This site asks an antibody to read two kinds of charge at once. On the nucleoside diphosphate kinase regulator, a largely helical surface sets arginines and small nonpolar patches beside a run of aspartates and glutamates, and any charged group the binder buries must be repaid for the water it loses.

The target sequence: MNFSSSSSSSTLAAAPQPVRERTLTQLDHARLSRLLDSQDDPGEVLSEMLDMSEVVDPREIAADIVTMNSRVLLADAGGARPQELTLCYPEQAQASQGKVSVLSPVGASLLGAQVGRTVQWTPPGGAARQALVQALLYQPEAAGDFLR

The starting antibody Fv: VH: EVQLQESGPSLVKPSQTLSLTCSVTGDFESSRKWSWIRKFPGNKLEYMGYISRRGVERYHPSLKSRISITRDTSKNQYYLQLNSVTTEDTATYYCARTGLDYWGQGTSVTVSS VL: DIVLTQSPATLSVTPGDSVSLSCRASQSVIDFLHWYQQKSHESPRLLIKYATELASGIPSRFSGSGSGTDFTLSINSVETEDFGMYFCQQSFGRIRTFGGGTKLEIK

Predicted starting complex, target first:
């Protein structure tokens, strides 16, 4: 998904949610660990997330935490219209449908984030971007999809 | 080619601190994690914990009060310290890459008076 | 901790036999189950990753199957270099754990 088309100066920036405050399900943690083990050059951000985040049973994760395959409403600090994104594994990425890979800068920034918190990422060759996780429109765990 | 080599004492007295070094060549990725595993007499394996090259640590809960894993990135070395050892800590100690796909040769440590 | 129970504890066979080794998990690990071989005075060697994937350089006579809680390592036509200890290991839980091992020995 392209957030740069809405870039404007921030009127108020909240600190991005740090990786140590992120929460992952045990299933997402295991699957993402497998994904990173297969990479020749694993990404530092996602690897750090897997090391530092709290890991909980999928049935116990709070309904306002972004998990793999969650659909989120992301609001740019510049007041642009919020965008809907689905956080997915790389083979399912499809920018035209708002499906962003967890390996992308924006995707990695969303994983484990709580609704109401700010996330930050730096696009390749670009300046740091920030956005509010405004809503979680679909979370597999809250819908009872514990193996999706 | 990734290579790991453990070094340190083969004999440690009870109540002392066991200190081991893992020397790694052929892999300098900052996102890599390096694990310590031990094998007790009787062929029981225990995963002890890991450290990333950036210094992020994770320990087995049963060892958390006694274990410390540290690193020296300039030497690409990773260190295990286990405090207050008893004879039950007698084991062969291995370092490994956290996929457990590359292991060192292991170093035998006996804890006795 | 996720407990892995391996059976049998010892398996005595003649080279050329085909064998199966069992690993049972105390809770589902999905397919996050791996198999290792350890010969006397050697380090463990990864054989199978993620229940079924043959690790690099491992002969095709080794194969893995299963998911959830029940897993099997199969060796088709055991060769003399295959004798030693076999361990399963899970990576689904926050802390990796190993099974107690199966000793494969010459009859």
């Amino acid at each position: 998904m392209n957030f740069s088309s809405s870039s404007s100066s921030s009127t108020l920036a909240a600190a991005p949610q740090p990786v140590r405050e992120r929460t992952l399900t045990q299933l997402d943690h295991a699957r993402l660990s497998r994904l990173l083990d297969s990479q020749d050059d694993p990404g530092e951000v996602l690897s750090e997330m897997l090391d530092m985040s709290e890991v909980v049973d999928p049935r116990e994760i709070a309904a306002d935490i972004v998990t793999m395959n969650s659909r989120v409403l992301l609001a740019d600090a510049g007041g642009a219209r919020p965008q809907e994104l689905t956080l997915c594994y790389p083979e399912q990425a499809q920018a035209s449908q708002g499906k962003v890979s967890v390996l992308s800068p924006v995707g990695a920034s969303l994983l484990g984030a709580q609704v109401g918190r700010t996330v930050q990422w730096t696009p390749p060759g670009g300046a740091a971007r920030q956005a509010l996780v405004q809503a979680l429109l679909y979370q597999p765990e809250a819908a009872g999809d514990f193996l999706r | 080619e990734v290579q790991l080599q453990e070094s340190g004492p083969s004999l440690v007295k009870p109540s002392q601190t066991l200190s081991l070094t893992c020397s790694v060549t052929g892999d300098f990725e900052s996102s890599r994690k390096w694990s310590w595993i031990r094998k007790f007499p009787g062929n029981k394996l225990e995963y002890m914990g890991y450290i990333s090259r950036r210094g992020v640590e994770r320990y087995h809960p049963s060892l958390k009060s006694r274990i410390s894993i540290t690193r020296d990135t300039s030497k690409n070395q990773y260190y295990l310290q286990l405090n207050s050892v008893t004879t039950e800590d007698t084991a062969t100690y291995y370092c490994a890459r956290t996929g457990l796909d590359y292991w060192g040769q292991g170093t035998s440590v006996t804890v006795s008076s | 901790d996720i407990v892995l129970t391996q059976s049998p504890a010892t398996l005595s066979v003649t080279p050329g036999d085909s064998v199966s080794l069992s690993c049972r998990a105390s809770q589902s690990v999905i397919d996050f189950l791996h198999w290792y071989q350890q010969k006397s005075h050697e380090s463990p060697r990864l054989l199978i990753k993620y229940a079924t994937e043959l690790a690099s350089g491992i002969p095709s006579r080794f194969s893995g199957s299963g998911s959830g809680t029940d897993f099997t390592l199969s060796i088709n036509s055991v060769e003399t270099e295959d004798f030693g200890m076999y361990f399963c290991q899970q990576s689904f839980g926050r802390i990796r754990t190993f099974g107690g091992g199966t000793k494969l020995e010459i009859k």

All structures and binding effects here come from computation, not experiment. Numbering runs sequentially along each chain rather than by an antibody scheme. Binder residues are marked VH or VL, and unmarked residues belong to the target.

## Mutant 1: VH 30 and 58

The modeled complex suggests that VH S30K with VH R58T leaves binding about the same. VH 30 has no stable contact as either serine or lysine. The threonine gives up the arginine's hydrogen bond to the D51 backbone, and VL R94 slips off H29 and V55, apparently at little net cost. The starting design remains the running best.

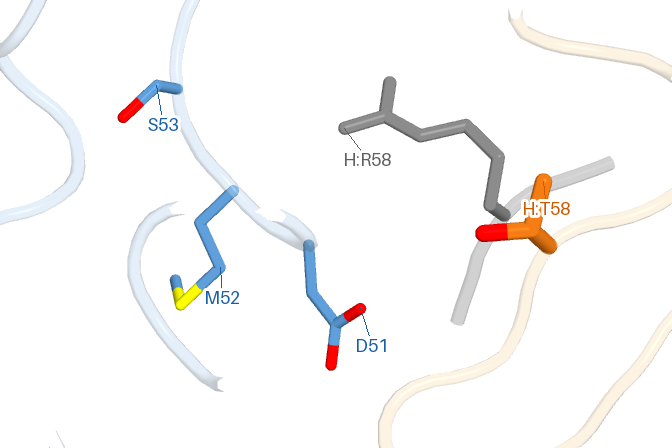
VH R58T beside target D51, M52 and S53, with the old side chain gray, the new one orange and target residues blue. In every panel, a dashed line is a polar contact in that particular model; the discussion ignores those that don't recur across predictions.

## Mutant 2: VL 50, 91 and 92

VL Y50D, S91T and F92H appear to impair predicted binding severely, and are dropped. VL Y50 had rested against R34, VL S91 grazed A30, and VL F92 covered Q26, L27 and A30. The mutant has no reliable docking, so we can only infer that trading two aromatic surfaces for more polar groups costs too much packing.

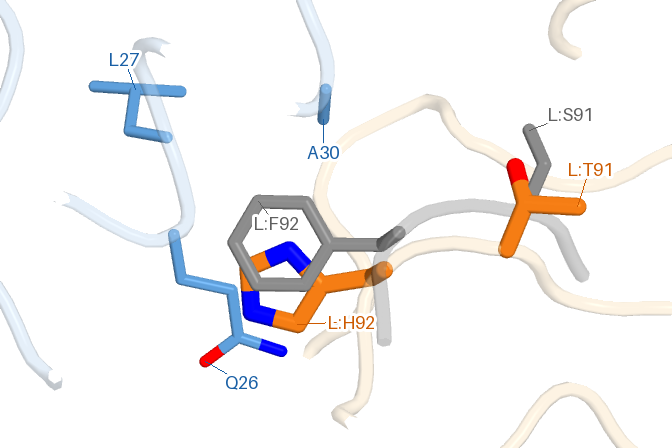
VL F92H and S91T, laid onto the earlier pose, with target Q26, L27 and A30.

## Mutant 3: VH 30 and 54, VL 92

If VH S30I, VH R54S and VL F92W are applied, binding is expected to stay roughly flat. VH 30 still finds no partner. Serine at VH 54 loses the salt bridge to E44 and only brushes E48. The tryptophan retains the phenylalanine's contacts and adds a backbone hydrogen bond to Q26, while VL F32 leaves R34. Gains and losses may cancel, and nothing is carried forward.

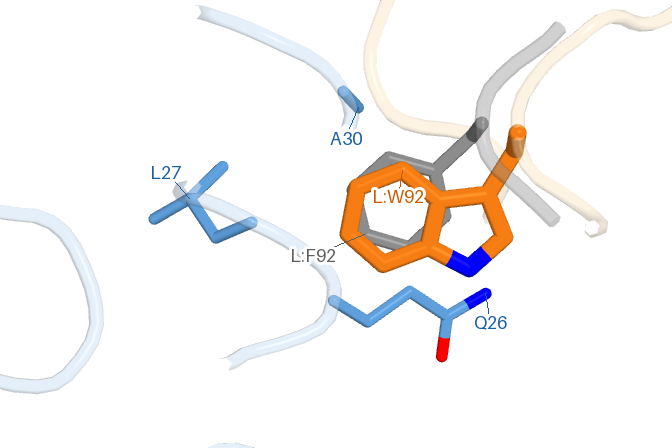
VL F92W with target Q26, L27 and A30.

## Mutant 4: VH 58 and 99

Judged against the running best, VH R58F with VH G99N confers a large gain in predicted binding. The contacts explain little of it. The phenylalanine loses the hydrogen bond to the D51 backbone without forming a lasting contact, the asparagine in CDR-H3 just reaches D37, and VH K33 now lies against its salt-bridge partner D51. Both replacements enter the running best.

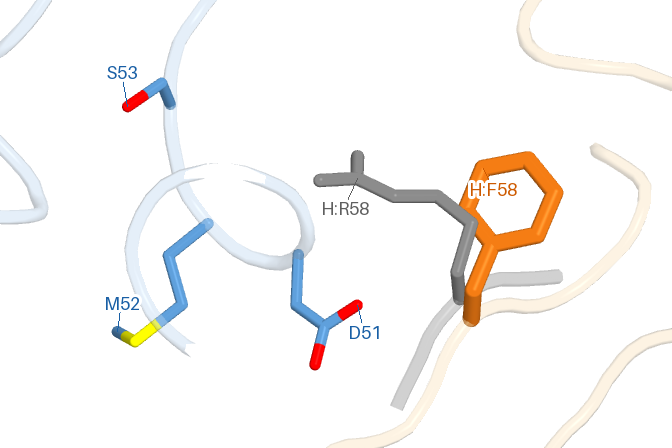
VH R58F with target D51, M52 and S53.

## Mutant 5: VH 99 and VL 92

The pair VH N99R and VL F92L is predicted to underperform the running best, and is set aside. The arginine leans on D37 without making a salt bridge. The leucine holds Q26 and L27 but no longer reaches A30. A broad ring may suit this helical surface better than a branched chain, though either replacement could be responsible.

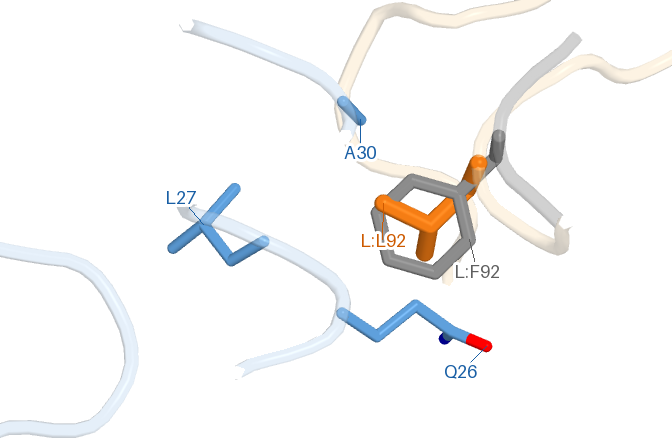
VL F92L with target Q26, L27 and A30.

## Mutant 6: VH 99 and VL 92 again

The model suggests that VH N99G with VL F92Y makes little difference to binding, so the running best stands. Glycine gives up the faint contact with D37. Tyrosine preserves the ring's packing and gains a backbone hydrogen bond to Q26, while VL I30 settles against L27. Either VH N99 matters little or the tyrosine makes up for it.

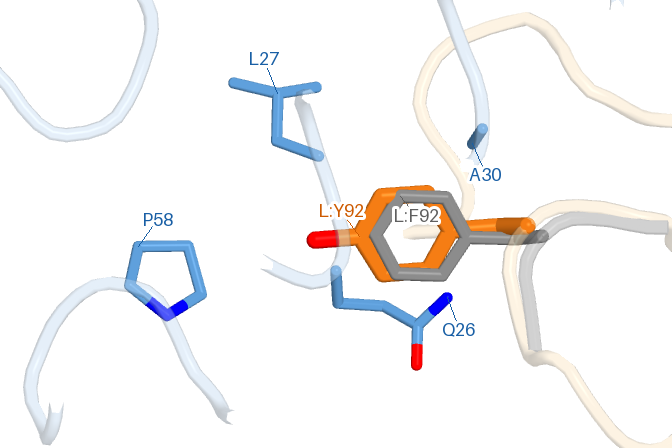
VL F92Y with target Q26, L27, A30 and P58.

## Mutant 7: VH 33, 50 and 99

VH K33N, Y50F and N99G appear to weaken computed binding drastically, and are discarded. VH K33 had formed a salt bridge with D51, VH Y50 a hydrogen bond to the same residue, and VH N99 a glancing contact with D37. No dependable pose emerges. Removing both the charge and the hydroxyl may leave D51 against a nonpolar ring with no substitute partner, but no single replacement can be blamed.

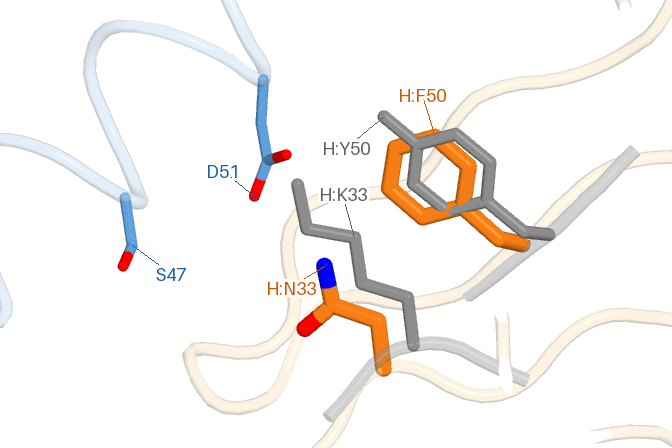
VH K33N and Y50F with target S47 and D51.

## Mutant 8: VL 30, 31 and 92

With VL I30V, D31E and F92Y applied, binding is expected to go up. The valine sits against L27, which the isoleucine only skimmed, and the longer glutamate maintains the salt bridge to R34. The tyrosine covers Q26 and L27, giving up A30 but again making the backbone hydrogen bond to Q26. These conservative changes seem to refine the fit as a group, and all three are kept.

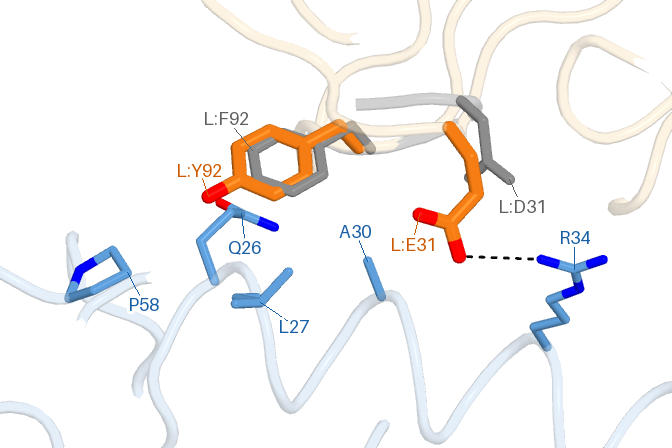
VL F92Y and D31E with target Q26, L27, A30, R34 and P58.

## Mutant 9: VL 32 and 94

Against the running best, VL F32M with VL R94Y confers greatly diminished predicted binding. Methionine retains A30 and R31 but loses R34, where a flat ring is plausibly the better partner for arginine. The tyrosine loses VL R94's contact with V55, and the hydrogen bond from VH Y50 to D51 also goes. New links from VH S30 to E44 and VL E31 to R31 evidently do not compensate, and neither replacement is kept.

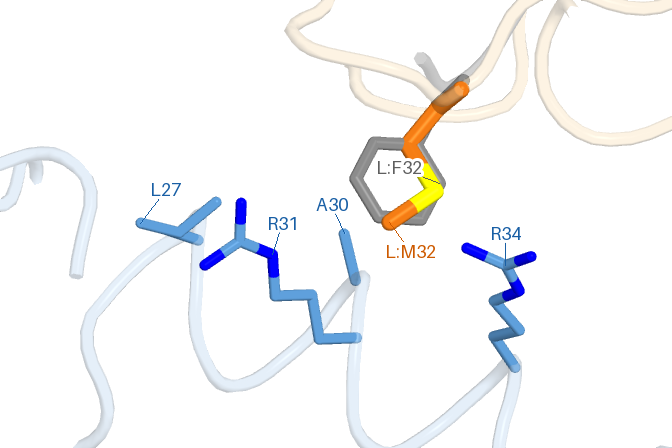
VL F32M with target L27, A30, R31 and R34.

## Mutant 10: VH 31 and 54, VL 50

The set VH S31D, VH R54W and VL Y50I falls far below the running best in predicted binding, and is dropped. The original residues had, respectively, touched P42, formed salt bridges with E44 and E48, and lain against R34. There is no trustworthy pose to inspect. Adding an acid and removing a base opposite an acidic surface is a likely penalty, as is losing the ring beside R34.

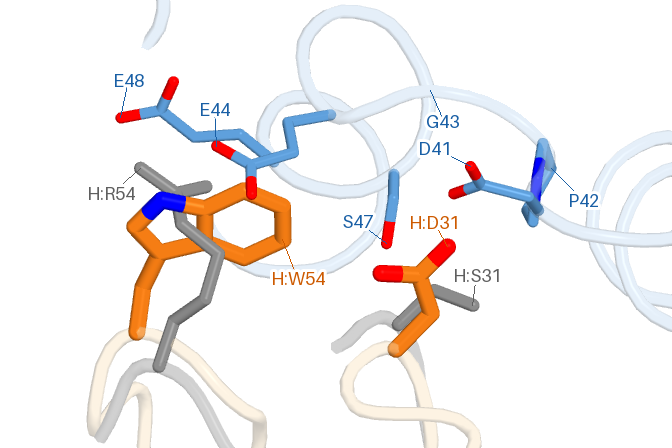
VH R54W and S31D, laid onto the earlier pose, with target D41, P42, E44, S47 and E48.

## Mutant 11: VH 29 and 50

The modeled complex suggests that VH E29R with VH Y50N leaves binding essentially unchanged. The arginine replaces a negative charge near D41 and hydrogen bonds to the backbone of Q39 and D40. The asparagine loses the tyrosine's bond to D51, but VH R54 picks up both that carboxylate and S47. D51 may therefore accept a change of partner. The running best stays as it is.

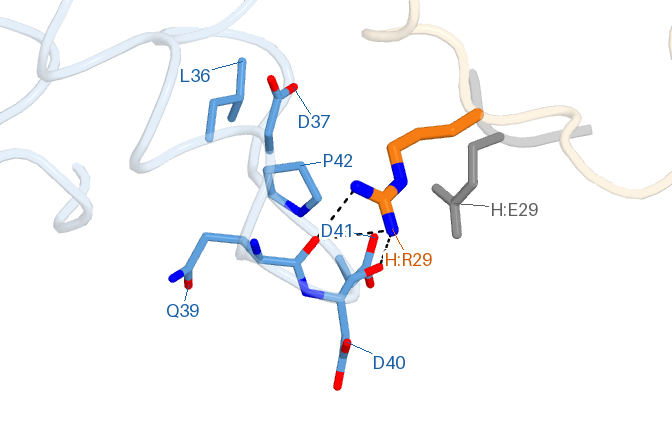
VH E29R with target L36, D37, Q39, D40, D41 and P42.

## Mutant 12: VH 56 and VL 32

VH V56F with VL F32R appears to damage predicted binding badly, and the pair is rejected. The valine had fitted against D51 and M52, and the phenylalanine against A30, R31 and R34. The mutant cannot be placed with confidence. An arginine facing two target arginines would plausibly be repelled, and a ring at VH 56 may be too bulky.

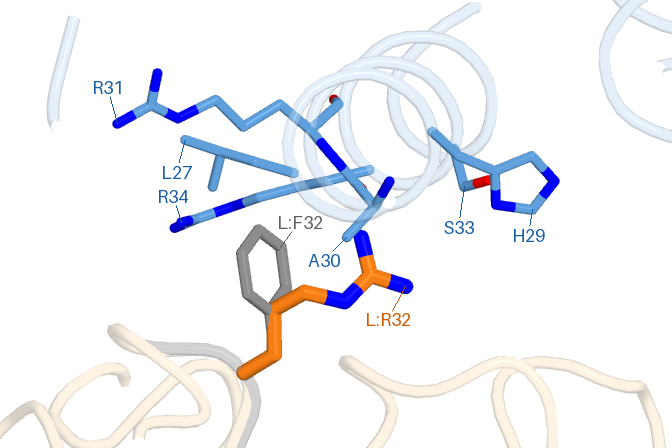
VL F32R, laid onto the earlier pose, with target L27, H29, A30, R31, S33 and R34.

## Mutant 13: VL 50 and 93

If VL Y50T and G93R are introduced, binding is expected to drop sharply. Again the model finds no convincing arrangement. Threonine is probably too short to replace the ring against R34, and arginine may crowd the spot where glycine just met Q26. All three mutants lacking VL Y50 fare very poorly, although each carries other replacements. The running best is retained.

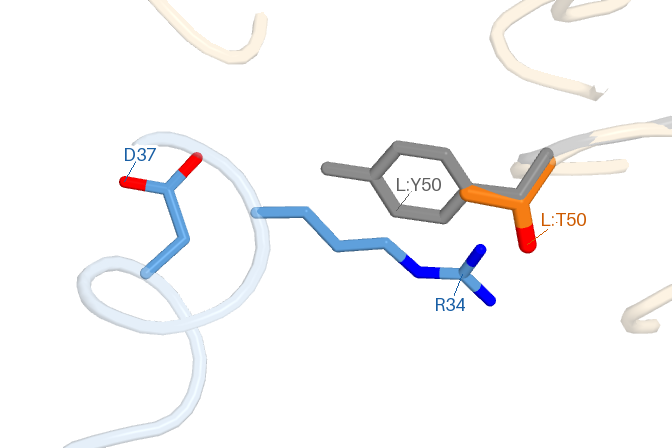
VL Y50T, laid onto the earlier pose, with target R34 and D37.

## Mutant 14: VH 30 and VL 32

Compared with the running best, VH S30D with VL F32S gives weaker predicted binding and is not kept. VH 30 has no regular contact before or after. Serine at VL 32 reduces the ring's coverage of A30, R31 and R34 to a light touch on A30. That is the likelier cause, despite a new hydrogen bond from VL Y50 to D37.

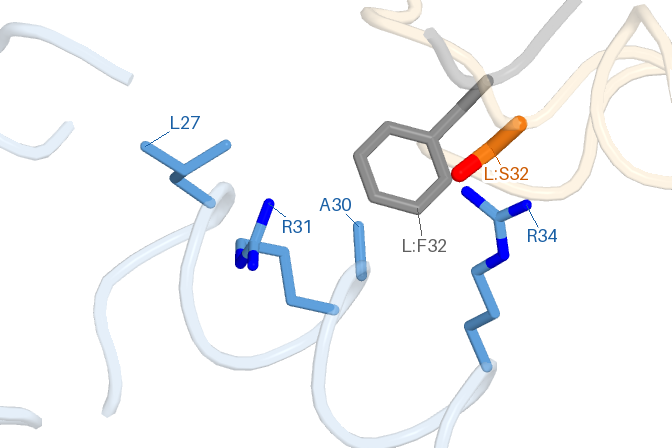
VL F32S with target L27, A30, R31 and R34.

## Mutant 15: VH 33 and 98

The pair VH K33N and VH T98N is predicted to outperform the running best, and both are carried forward. Neither asparagine holds a contact with the target, nor did the threonine, and D51 loses its bonds to VH K33 and VH Y50. The gains lie in CDR-H2, where VH R53 meets P42 and hydrogen bonds to S47, and VH R54 also lies against S47.

The benefit thus looks indirect. VH R54 forms a salt bridge with D51 in this design, which may explain why the lysine can go here although the same replacement was part of the heavy loss in mutant 7.

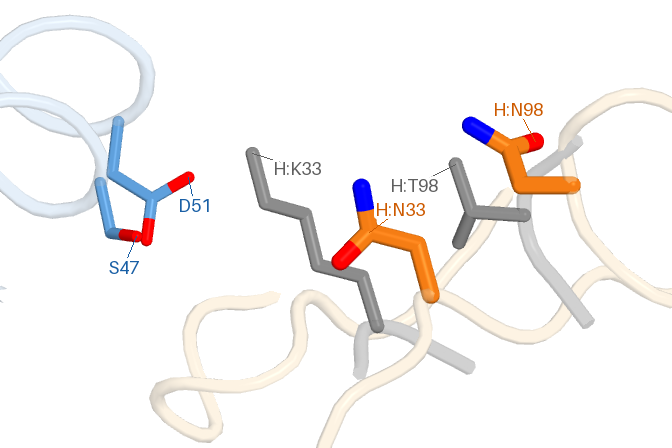
VH K33N and T98N with target S47 and D51.

## Mutant 16: VH 32 and VL 91

The model suggests that VH R32K with VL S91T loosens binding, so neither is adopted. Lysine keeps the hydrogen bond to the D37 backbone but loses the salt bridge to D40, while VL 91 skims A30 either way. Positive charge alone seems insufficient, since arginine's longer, forked end can engage two partners more readily than a single amine.

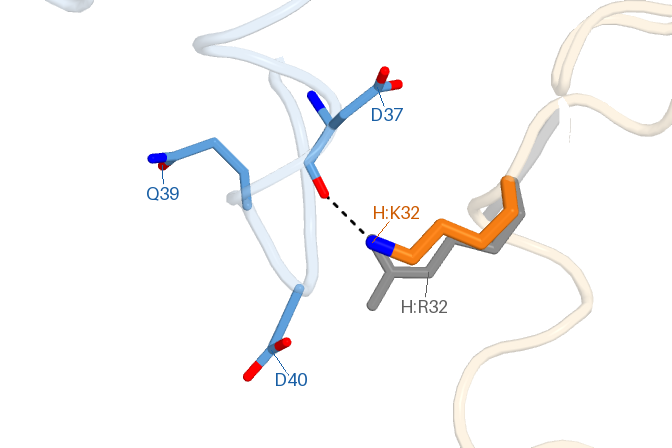
VH R32K with target D37, Q39 and D40.

## Mutant 17: VH 54 and VL 92

VH R54Y with VL Y92W appears to impair predicted binding, and the running best is unchanged. The tyrosine rests on E44 and S47 but cannot replace the salt bridges to E44 and D51, and VH R53 loses its bond to S47. The tryptophan reproduces the existing contacts with Q26 and L27, though VL V30 leaves L27. Lost charge pairing is a plausible cause, even with VH Y50 bonding to D51 again.

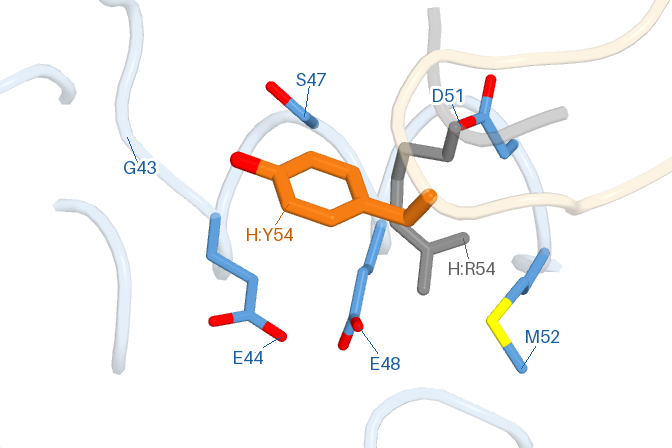
VH R54Y with target G43, E44, S47, E48, D51 and M52.

## What this target wants

The best design overall is mutant 15: VH: EVQLQESGPSLVKPSQTLSLTCSVTGDFESSRNWSWIRKFPGNKLEYMGYISRRGVEFYHPSLKSRISITRDTSKNQYYLQLNSVTTEDTATYYCARNNLDYWGQGTSVTVSS VL: DIVLTQSPATLSVTPGDSVSLSCRASQSVVEFLHWYQQKSHESPRLLIKYATELASGIPSRFSGSGSGTDFTLSINSVETEDFGMYFCQQSYGRIRTFGGGTKLEIK

It carries VH K33N, R58F, T98N and G99N with VL I30V, D31E and F92Y. Its interface is confidently modeled, and its predicted binding is far better than the start's.

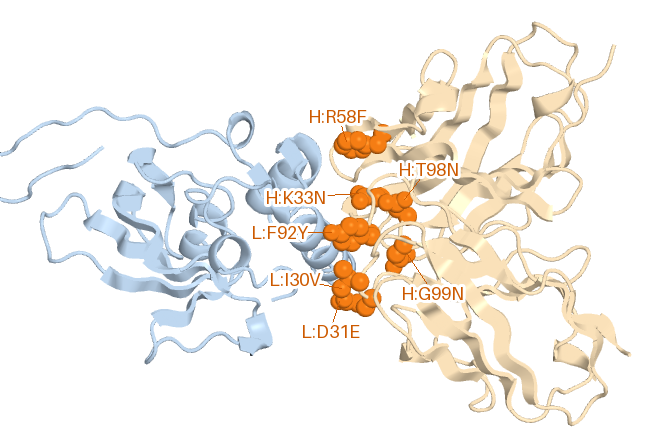
The whole final complex, with the target pale blue, the binder pale orange and side chains that differ from the start as orange spheres.

Opposite the basic helix, the predictions favor rings and acids. VL F32 and VL Y50 lie against R34 while VL E31 and VL E53 pair with its charge. An aromatic residue at VL 92 covers Q26 and L27, with a small hydrophobe at VL 30 beside it.

Opposite the acidic stretch, they favor arginines: VH R32 for D40, VH R53 for D37, and VH R54 for E44 and D51, although one early mutant loses VH R54 without net cost. D51 seems to need polar partners more than any particular one. In the final model it also takes a hydrogen bond from VH S52, with VH V56 and VH F58 packed around it.

The predictions argue against removing the rings at VL 32 and 50, placing like charges face to face, or treating lysine as equivalent to arginine at VH 32. Because every mutant combines replacements, these preferences remain inferences, and residues with little direct contact deserve attention for how they may position their neighbors.